The target is thioredoxin: MGATARNIVCAHCQAVNRVPGDRDPKQGKCGRCGKPLFEGHPFATGGAAFDKQIDRSDVPVVVDFWADWCGPCKMMAPAYEQVALELEPNFRFLKVDTEAEQALAARYNIRSIPTLMVFRHGAVLAQRAGALDRNSLRAWLTQIPVG

The starting binder is a 67-residue minibinder: DEEDEELFRRMRQAERREEFVRLAKELLRRLMGRGMTEEEFIEMMKRRFGFGDDRFLRELLREILRD

Co-folded model of the target and the binder:
Amino acid sequence: MGATARNIVCAHCQAVNRVPGDRDPKQGKCGRCGKPLFEGHPFATGGAAFDKQIDRSDVPVVVDFWADWCGPCKMMAPAYEQVALELEPNFRFLKVDTEAEQALAARYNIRSIPTLMVFRHGAVLAQRAGALDRNSLRAWLTQIPVG
Amino acid sequence: DEEDEELFRRMRQAERREEFVRLAKELLRRLMGRGMTEEEFIEMMKRRFGFGDDRFLRELLREILRD
């Protein structure tokens, strides 16, 4: 990918990290907390952490809205984990428990779960309701025009 | 019982909170009508649906019994 530096929001402490374009973000560590910027799995998020990931990241952000009562959500979870492993650092993968984050779910009008949303610089690029298997999820994400 | 099992099956496939809650209300009405306590219902739901803790189920019971 090009030489343009990217701002990457740490999934652990939410610090904004500028990664030079000639550096592999998967090899980077957060300058504040020292943890890897990408670990190959989704992170649980909510509240201000969600806002910062959505608003400050130059990496597109995928969010899985889910709940414990939702059988299809639980069936999709392994596929989501696998795709995160395969597609980082091209995307940041997050998950939001809609029962713990009711205000956030309401803000995005989440009425059916699982719902996947893809964000870039605060804007929703795509969304899709319903469980997907690994191949369908990967295909859907790689077709999104993220620039 | 067959009706209870159908309710469980439909609850496992629910994608909307309102649908899950509506089915859970019907299941609760049936089971408590046959003598199941609230704590027994919580433990059954945890076992059948794999909830991680009691918080959601207790809020659900409050919501159901308020109505």

All structures and all gains or losses in binding described here are computational predictions, and none has been checked by measurement.

## Positions 14, 15 and 20

What does A14T/E15Q/F20I do to the starting design, our first template? The candidate is inferior by the score. Binder Thr14 now rests against the target's Trp69, and Gln15 adds side-chain contacts with target Ile113. Ile20 still meets Trp69, but without the ring of Phe20. Losing that ring may matter, as may a new approach of binder Glu59 to the like-charged target Glu99.

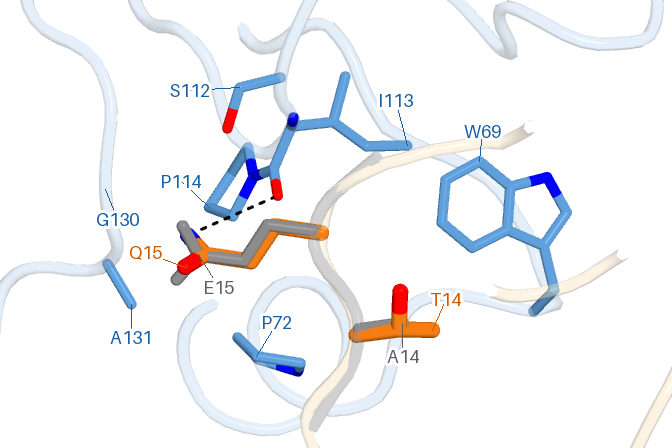
E15Q and A14T near target Trp69, Ser112 and Ile113, with old side chains in gray, new ones in orange and target residues in blue. Throughout, dashed lines are the polar contacts of just the one model drawn; the text follows the consensus of the predictions, so the two can differ.

## Two lysines and a serine

How does A14K/R16S/E18K fare? It is predicted to bind much more weakly. Binder Arg16 lies against the target's Ser112, whereas the short Ser16 only grazes target Trp69 and Arg111. Neither lysine finds a firm partner, so the lost packing is a possible cause.

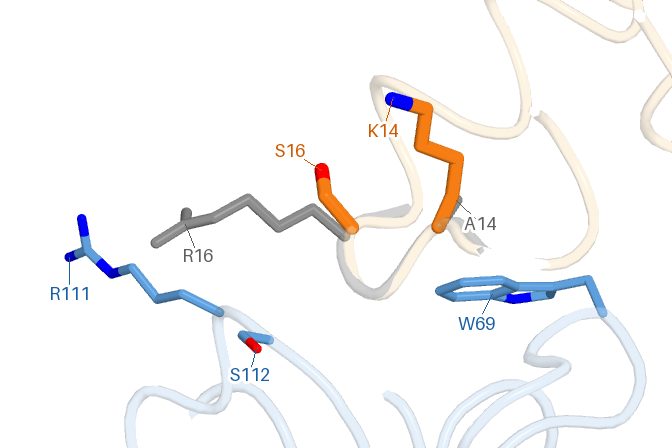
A14K and R16S beside target Trp69, Arg111 and Ser112.

## A shorter acid and a hydroxyl

Does E15D/F20Y shift the balance? The score is essentially unchanged. Binder Asp15 keeps the backbone-to-backbone hydrogen bond with target Ile113, which needs no particular side chain, and also meets target Ser112. Tyr20 offers the target's Trp69 an aromatic ring, just as Phe20 does.

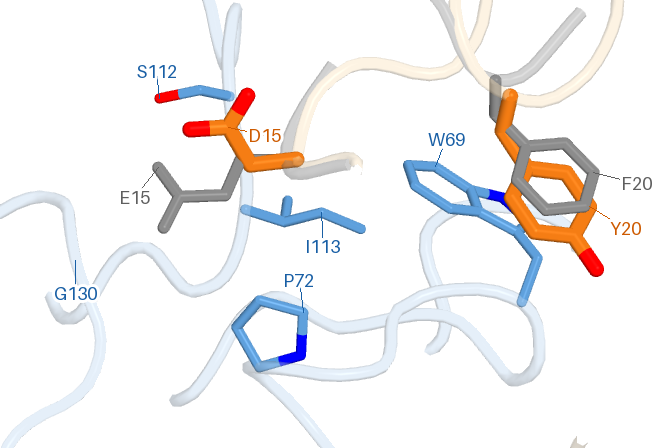
E15D and F20Y with target Trp69, Ser112 and Ile113.

## Positions 11 and 18

Binder Met11 only brushes the target's Trp69, and binder Glu18 has no lasting contact, so what comes of M11Q/E18Y? The pair is computed to be strongly unfavorable, and the binder can no longer be placed reliably. The contacts do not explain this.

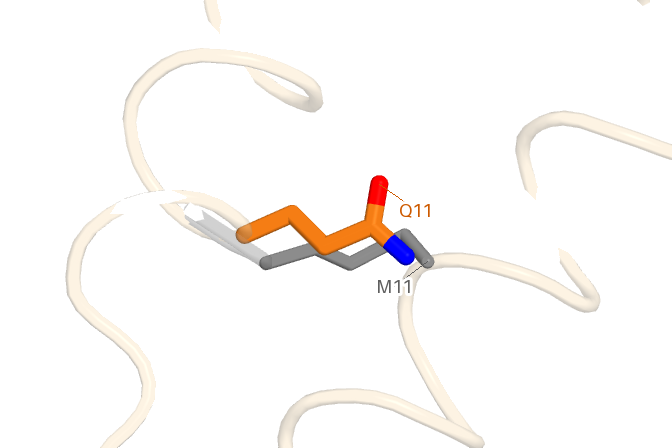
M11Q, with no target residue close enough to be drawn.

## Tyrosine, proline and glutamate

What about E15Y/R17P/F49E? This candidate is far inferior by the score, and its docking is uncertain. In the template, binder Arg17 lies against target Trp69 and forms a salt bridge with target Glu99. Proline cannot supply that charge and may disturb the binder's second helix. The other mutations could also contribute, since both sit where the binder's backbone bonds to the target, at Ile113 and Lys74.

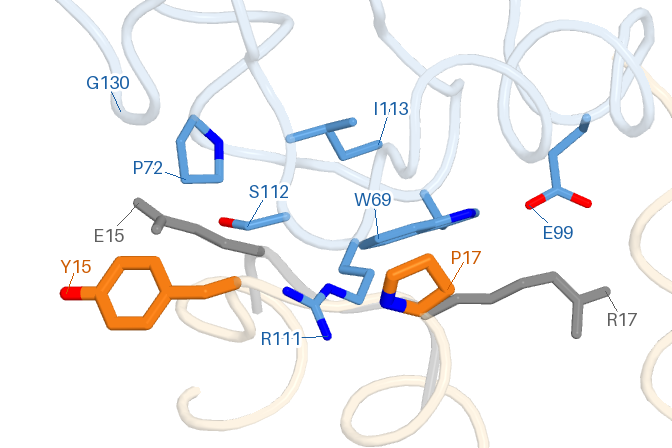
E15Y and R17P laid onto the template's pose, near target Trp69, Glu99 and Ile113.

## Two leucines and a lysine

Where does M11L/E18K/F56L land? It is predicted to bind about as tightly as the template. Binder Leu11 and Lys18 make no lasting contact. Leu56 still touches the target's Glu99 but gives up the contact Phe56 has with target Trp69. In this setting, the ring at 56 appears dispensable.

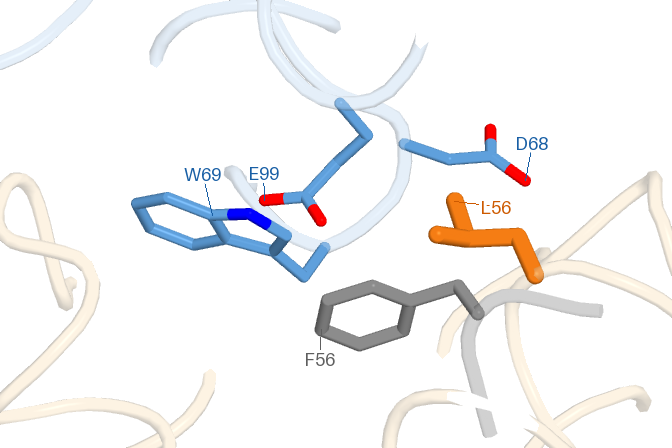
F56L near target Asp68, Trp69 and Glu99.

## Isoleucine and tryptophan

And if the mutations are R16I/E18W? Predicted binding is much weaker, with no dependable placement. Binder Arg16, which lies against target Ser112, is gone, and a large ring replaces the exposed Glu18. Both aromatic residues tried at 18 accompany an uncertain complex, while lysine can be tolerated, so the position may prefer a flexible, charged side chain.

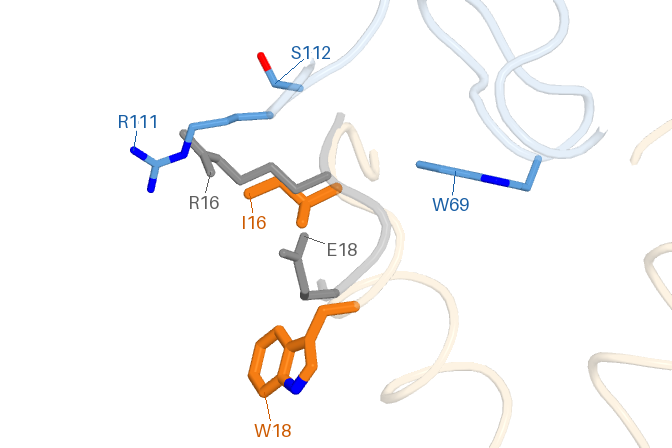
R16I and E18W with target Trp69, Arg111 and Ser112.

## Around the end of the first helix

Does R12H/A14V make a difference? It is computed to be roughly neutral. Binder His12 skims the target's Gly71 and Pro72 as Arg12 does, and Val14 stays almost as detached as Ala14. Little is gained or surrendered at either position.

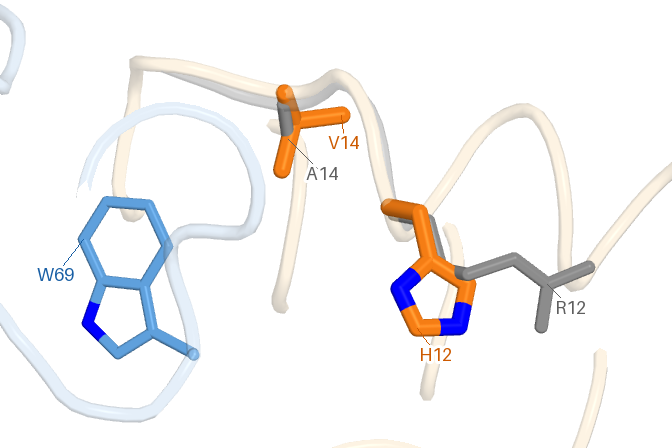
A14V and R12H near target Trp69.

## Two branched side chains

What follows from E15T/F51I? The candidate is superior by the score and becomes the template. Binder Thr15 retains the backbone bond to target Ile113 and adds a hydrogen bond to target Ser112, a natural partner for its hydroxyl. Ile51 takes over from Phe51 against the target's Asp68 and Trp69, so a ring is not required there. Either mutation, or both, could account for the gain.

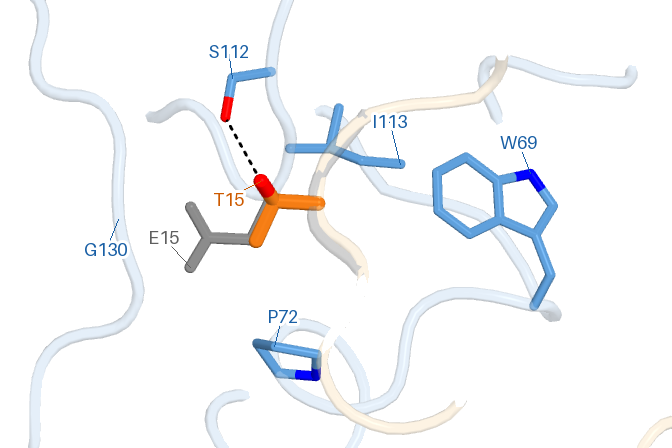
E15T beside target Pro72, Ser112 and Ile113.

## Positions 17, 20 and 51

How does the new template respond to R17L/F20L/I51T? The result is computed to be highly unfavorable. Binder Leu17 and Leu20 both reach the target's Trp69, but the salt bridge to target Glu99 disappears. The smaller, more polar Thr51 leaves Trp69 and hardly reaches target Asp68. Losing charge pairing and nonpolar cover together probably explains the drop.

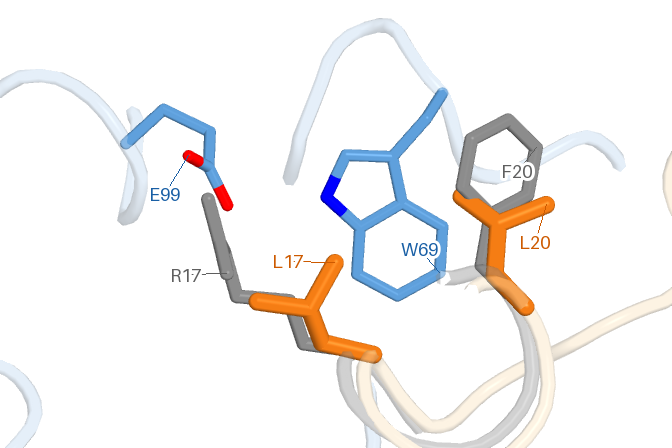
R17L and F20L with target Trp69 and Glu99.

## Positions 16, 49 and 52

What is the effect of R16T/F49L/G52K? The candidate is predicted to bind more tightly and takes over as the template. Binder Thr16 stays against target Ser112 and, unlike Arg16, puts no positive charge beside target Arg111. Leu49 preserves the backbone bond to target Lys74. The backbones of binder Lys52 and Asp53 bond to target Asp68, which Gly52 only grazes in the previous template, and Asp53 also nestles against it.

Less repulsion and a better-anchored loop plausibly outweigh two costs: binder Thr15 loses its bond to Ser112, and Asp53 approaches the like-charged target Asp97.

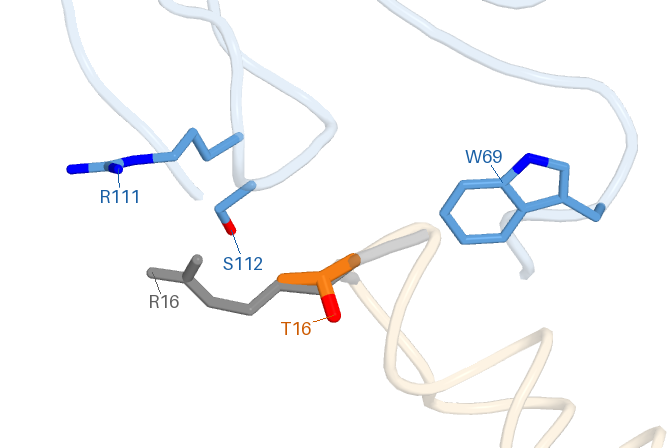
R16T near target Trp69, Arg111 and Ser112.

## Isoleucine and methionine

How does R12I/I51M compare? By the score, it is inferior. Binder Ile12 gains a backbone bond with target Gly71, and Met51 still meets target Asp68 and Trp69. However, binder Asp53 no longer nestles against Asp68. The more flexible methionine may hold this loop less well than isoleucine.

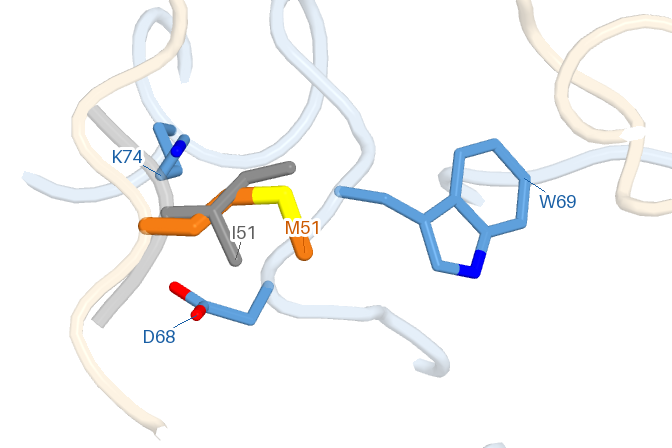
I51M with target Asp68, Trp69 and Lys74.

## Two methionines and a lysine

What happens with R12M/I51K/F56M? Predicted binding weakens sharply. Binder Lys51 finds no lasting partner, and Met56 moves from the target's Trp69 and Glu99 to its Ala100. Binder Gly50 loses its bond to target Lys74, and Asp53 lets go of target Asp68. The loop seems to come loose, and new contacts from binder Met12 to target Gly71, and from Leu49 and Leu60 to Trp69, do not make up for it.

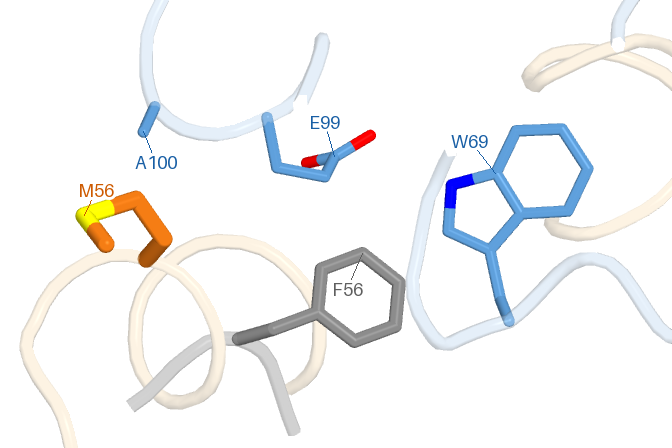
F56M near target Trp69, Glu99 and Ala100.

## An amide and an acid trade places

Does Q13E/D67N matter? The candidate is level with the template by the score. Binder Glu13, like Gln13, only skims target Pro72, and residue 67 has no steady contact in either form. These charges probably sit too far from any partner to count.

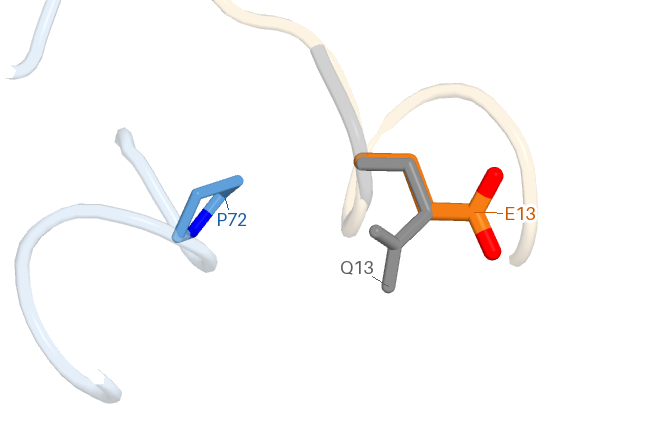
Q13E beside target Pro72.

## Tyrosine and valine

What does L49Y/I51V bring? It is computed to be very unfavorable. Binder Tyr49 leans on target Trp69 and bonds to its backbone, but the bond from position 49 to target Lys74 is lost. Val51, one carbon shorter than isoleucine, keeps target Asp68 but not Trp69, and binder Asp53 stops resting on Asp68. The new contacts, including a backbone bond from binder Arg12 to target Gly71, appear to be poor substitutes.

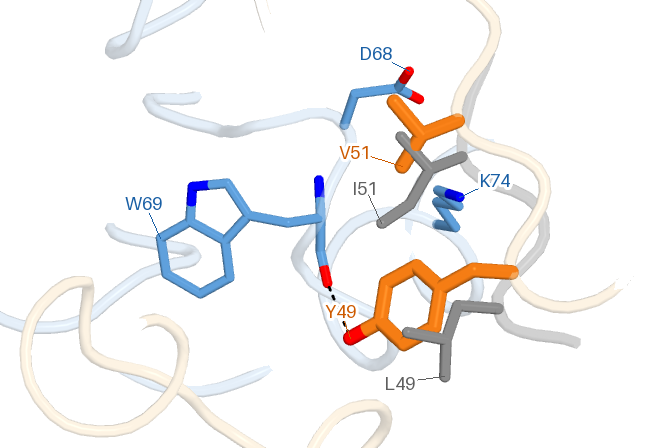
I51V and L49Y with target Asp68, Trp69 and Lys74.

## Three polar side chains

Where does R17S/F20H/I51K leave the binder? It is far inferior by the score, with no trustworthy docking. In the template, all three binder positions lie against the target's Trp69. More polar or shorter replacements probably cover that broad ring poorly, and serine cannot form the salt bridge to target Glu99.

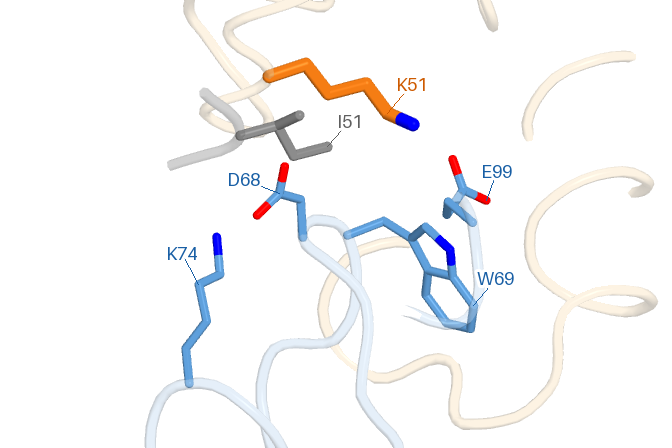
I51K near target Asp68, Trp69, Lys74 and Glu99.

## Two rings and a valine

And T15F/R17W/I51V? This candidate is predicted to bind far more weakly, and its placement is uncertain. Binder Trp17 offers bulk but no charge for target Glu99, Phe15 may crowd the backbone pairing with target Ile113, and Val51 has less reach toward target Trp69. Their separate effects cannot be told apart.

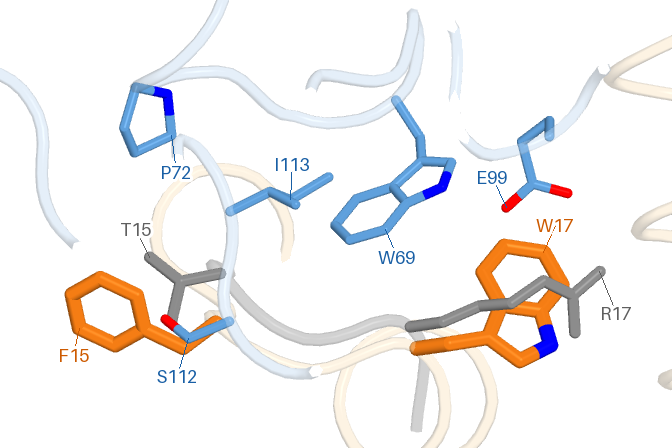
T15F and R17W laid onto the template's pose, near target Trp69, Glu99 and Ile113.

## Positions 20 and 51

What is the verdict on F20Y/I51M? It is computed to be unfavorable. Binder Tyr20 and Met51 both stay against target Trp69, yet binder Asp53 again stops resting on target Asp68. Tyr20 is tolerated alongside E15D, and both candidates with Met51 lose this same contact, so methionine is the likelier cause.

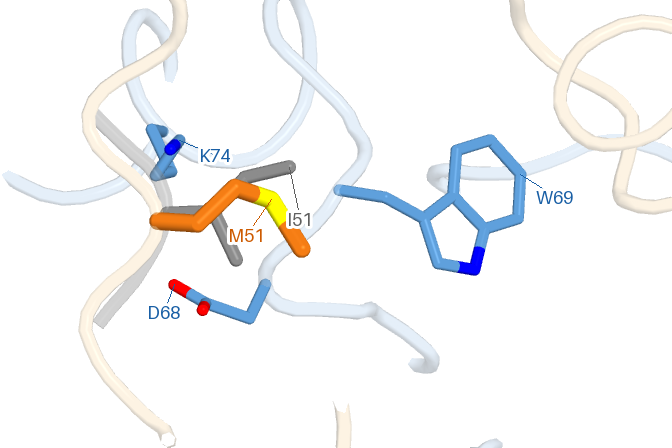
I51M beside target Asp68, Trp69 and Lys74.

## What thioredoxin asks of a binder

The best design carries E15T/R16T/F49L/F51I/G52K. It is predicted to bind far more tightly than the starting design, with a confidently modelled interface.

Its sequence is: DEEDEELFRRMRQATTREEFVRLAKELLRRLMGRGMTEEEFIEMMKRRLGIKDDRFLRELLREILRD

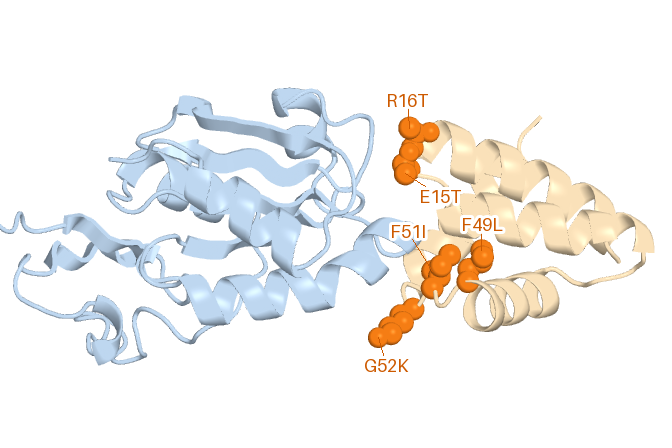
The whole final complex, with the target in pale blue, the binder in pale orange and side chains that differ from the start as orange spheres.

The predictions favor surrounding the target's Trp69 with binder Arg17, Phe20, Ile51 and Phe56. Position 17 appears to need a long, positive side chain that also pairs with target Glu99; every candidate replacing it fares much worse, though always alongside other mutations. Position 20 seems best with phenylalanine or possibly tyrosine, 51 with a substantial nonpolar side chain, preferably isoleucine, and 56 can accept leucine.

Backbone hydrogen bonds hold the edges, from binder 15 to target Ile113, from 49 and 50 to target Lys74, and from 52 and 53 to target Asp68. The favored design supports them with threonine at 15, leucine at 49 and lysine at 52, while a neutral threonine at 16 meets target Ser112 without repelling Arg111.

Though no mutation is tested alone, the predictions argue against aromatic residues at binder 15 or 18, tyrosine or glutamate at 49, and small, polar or flexible residues at 51. Extra contacts are not expected to help when they come at the cost of the Glu99 salt bridge or the binder loop's hold on Asp68 and Lys74.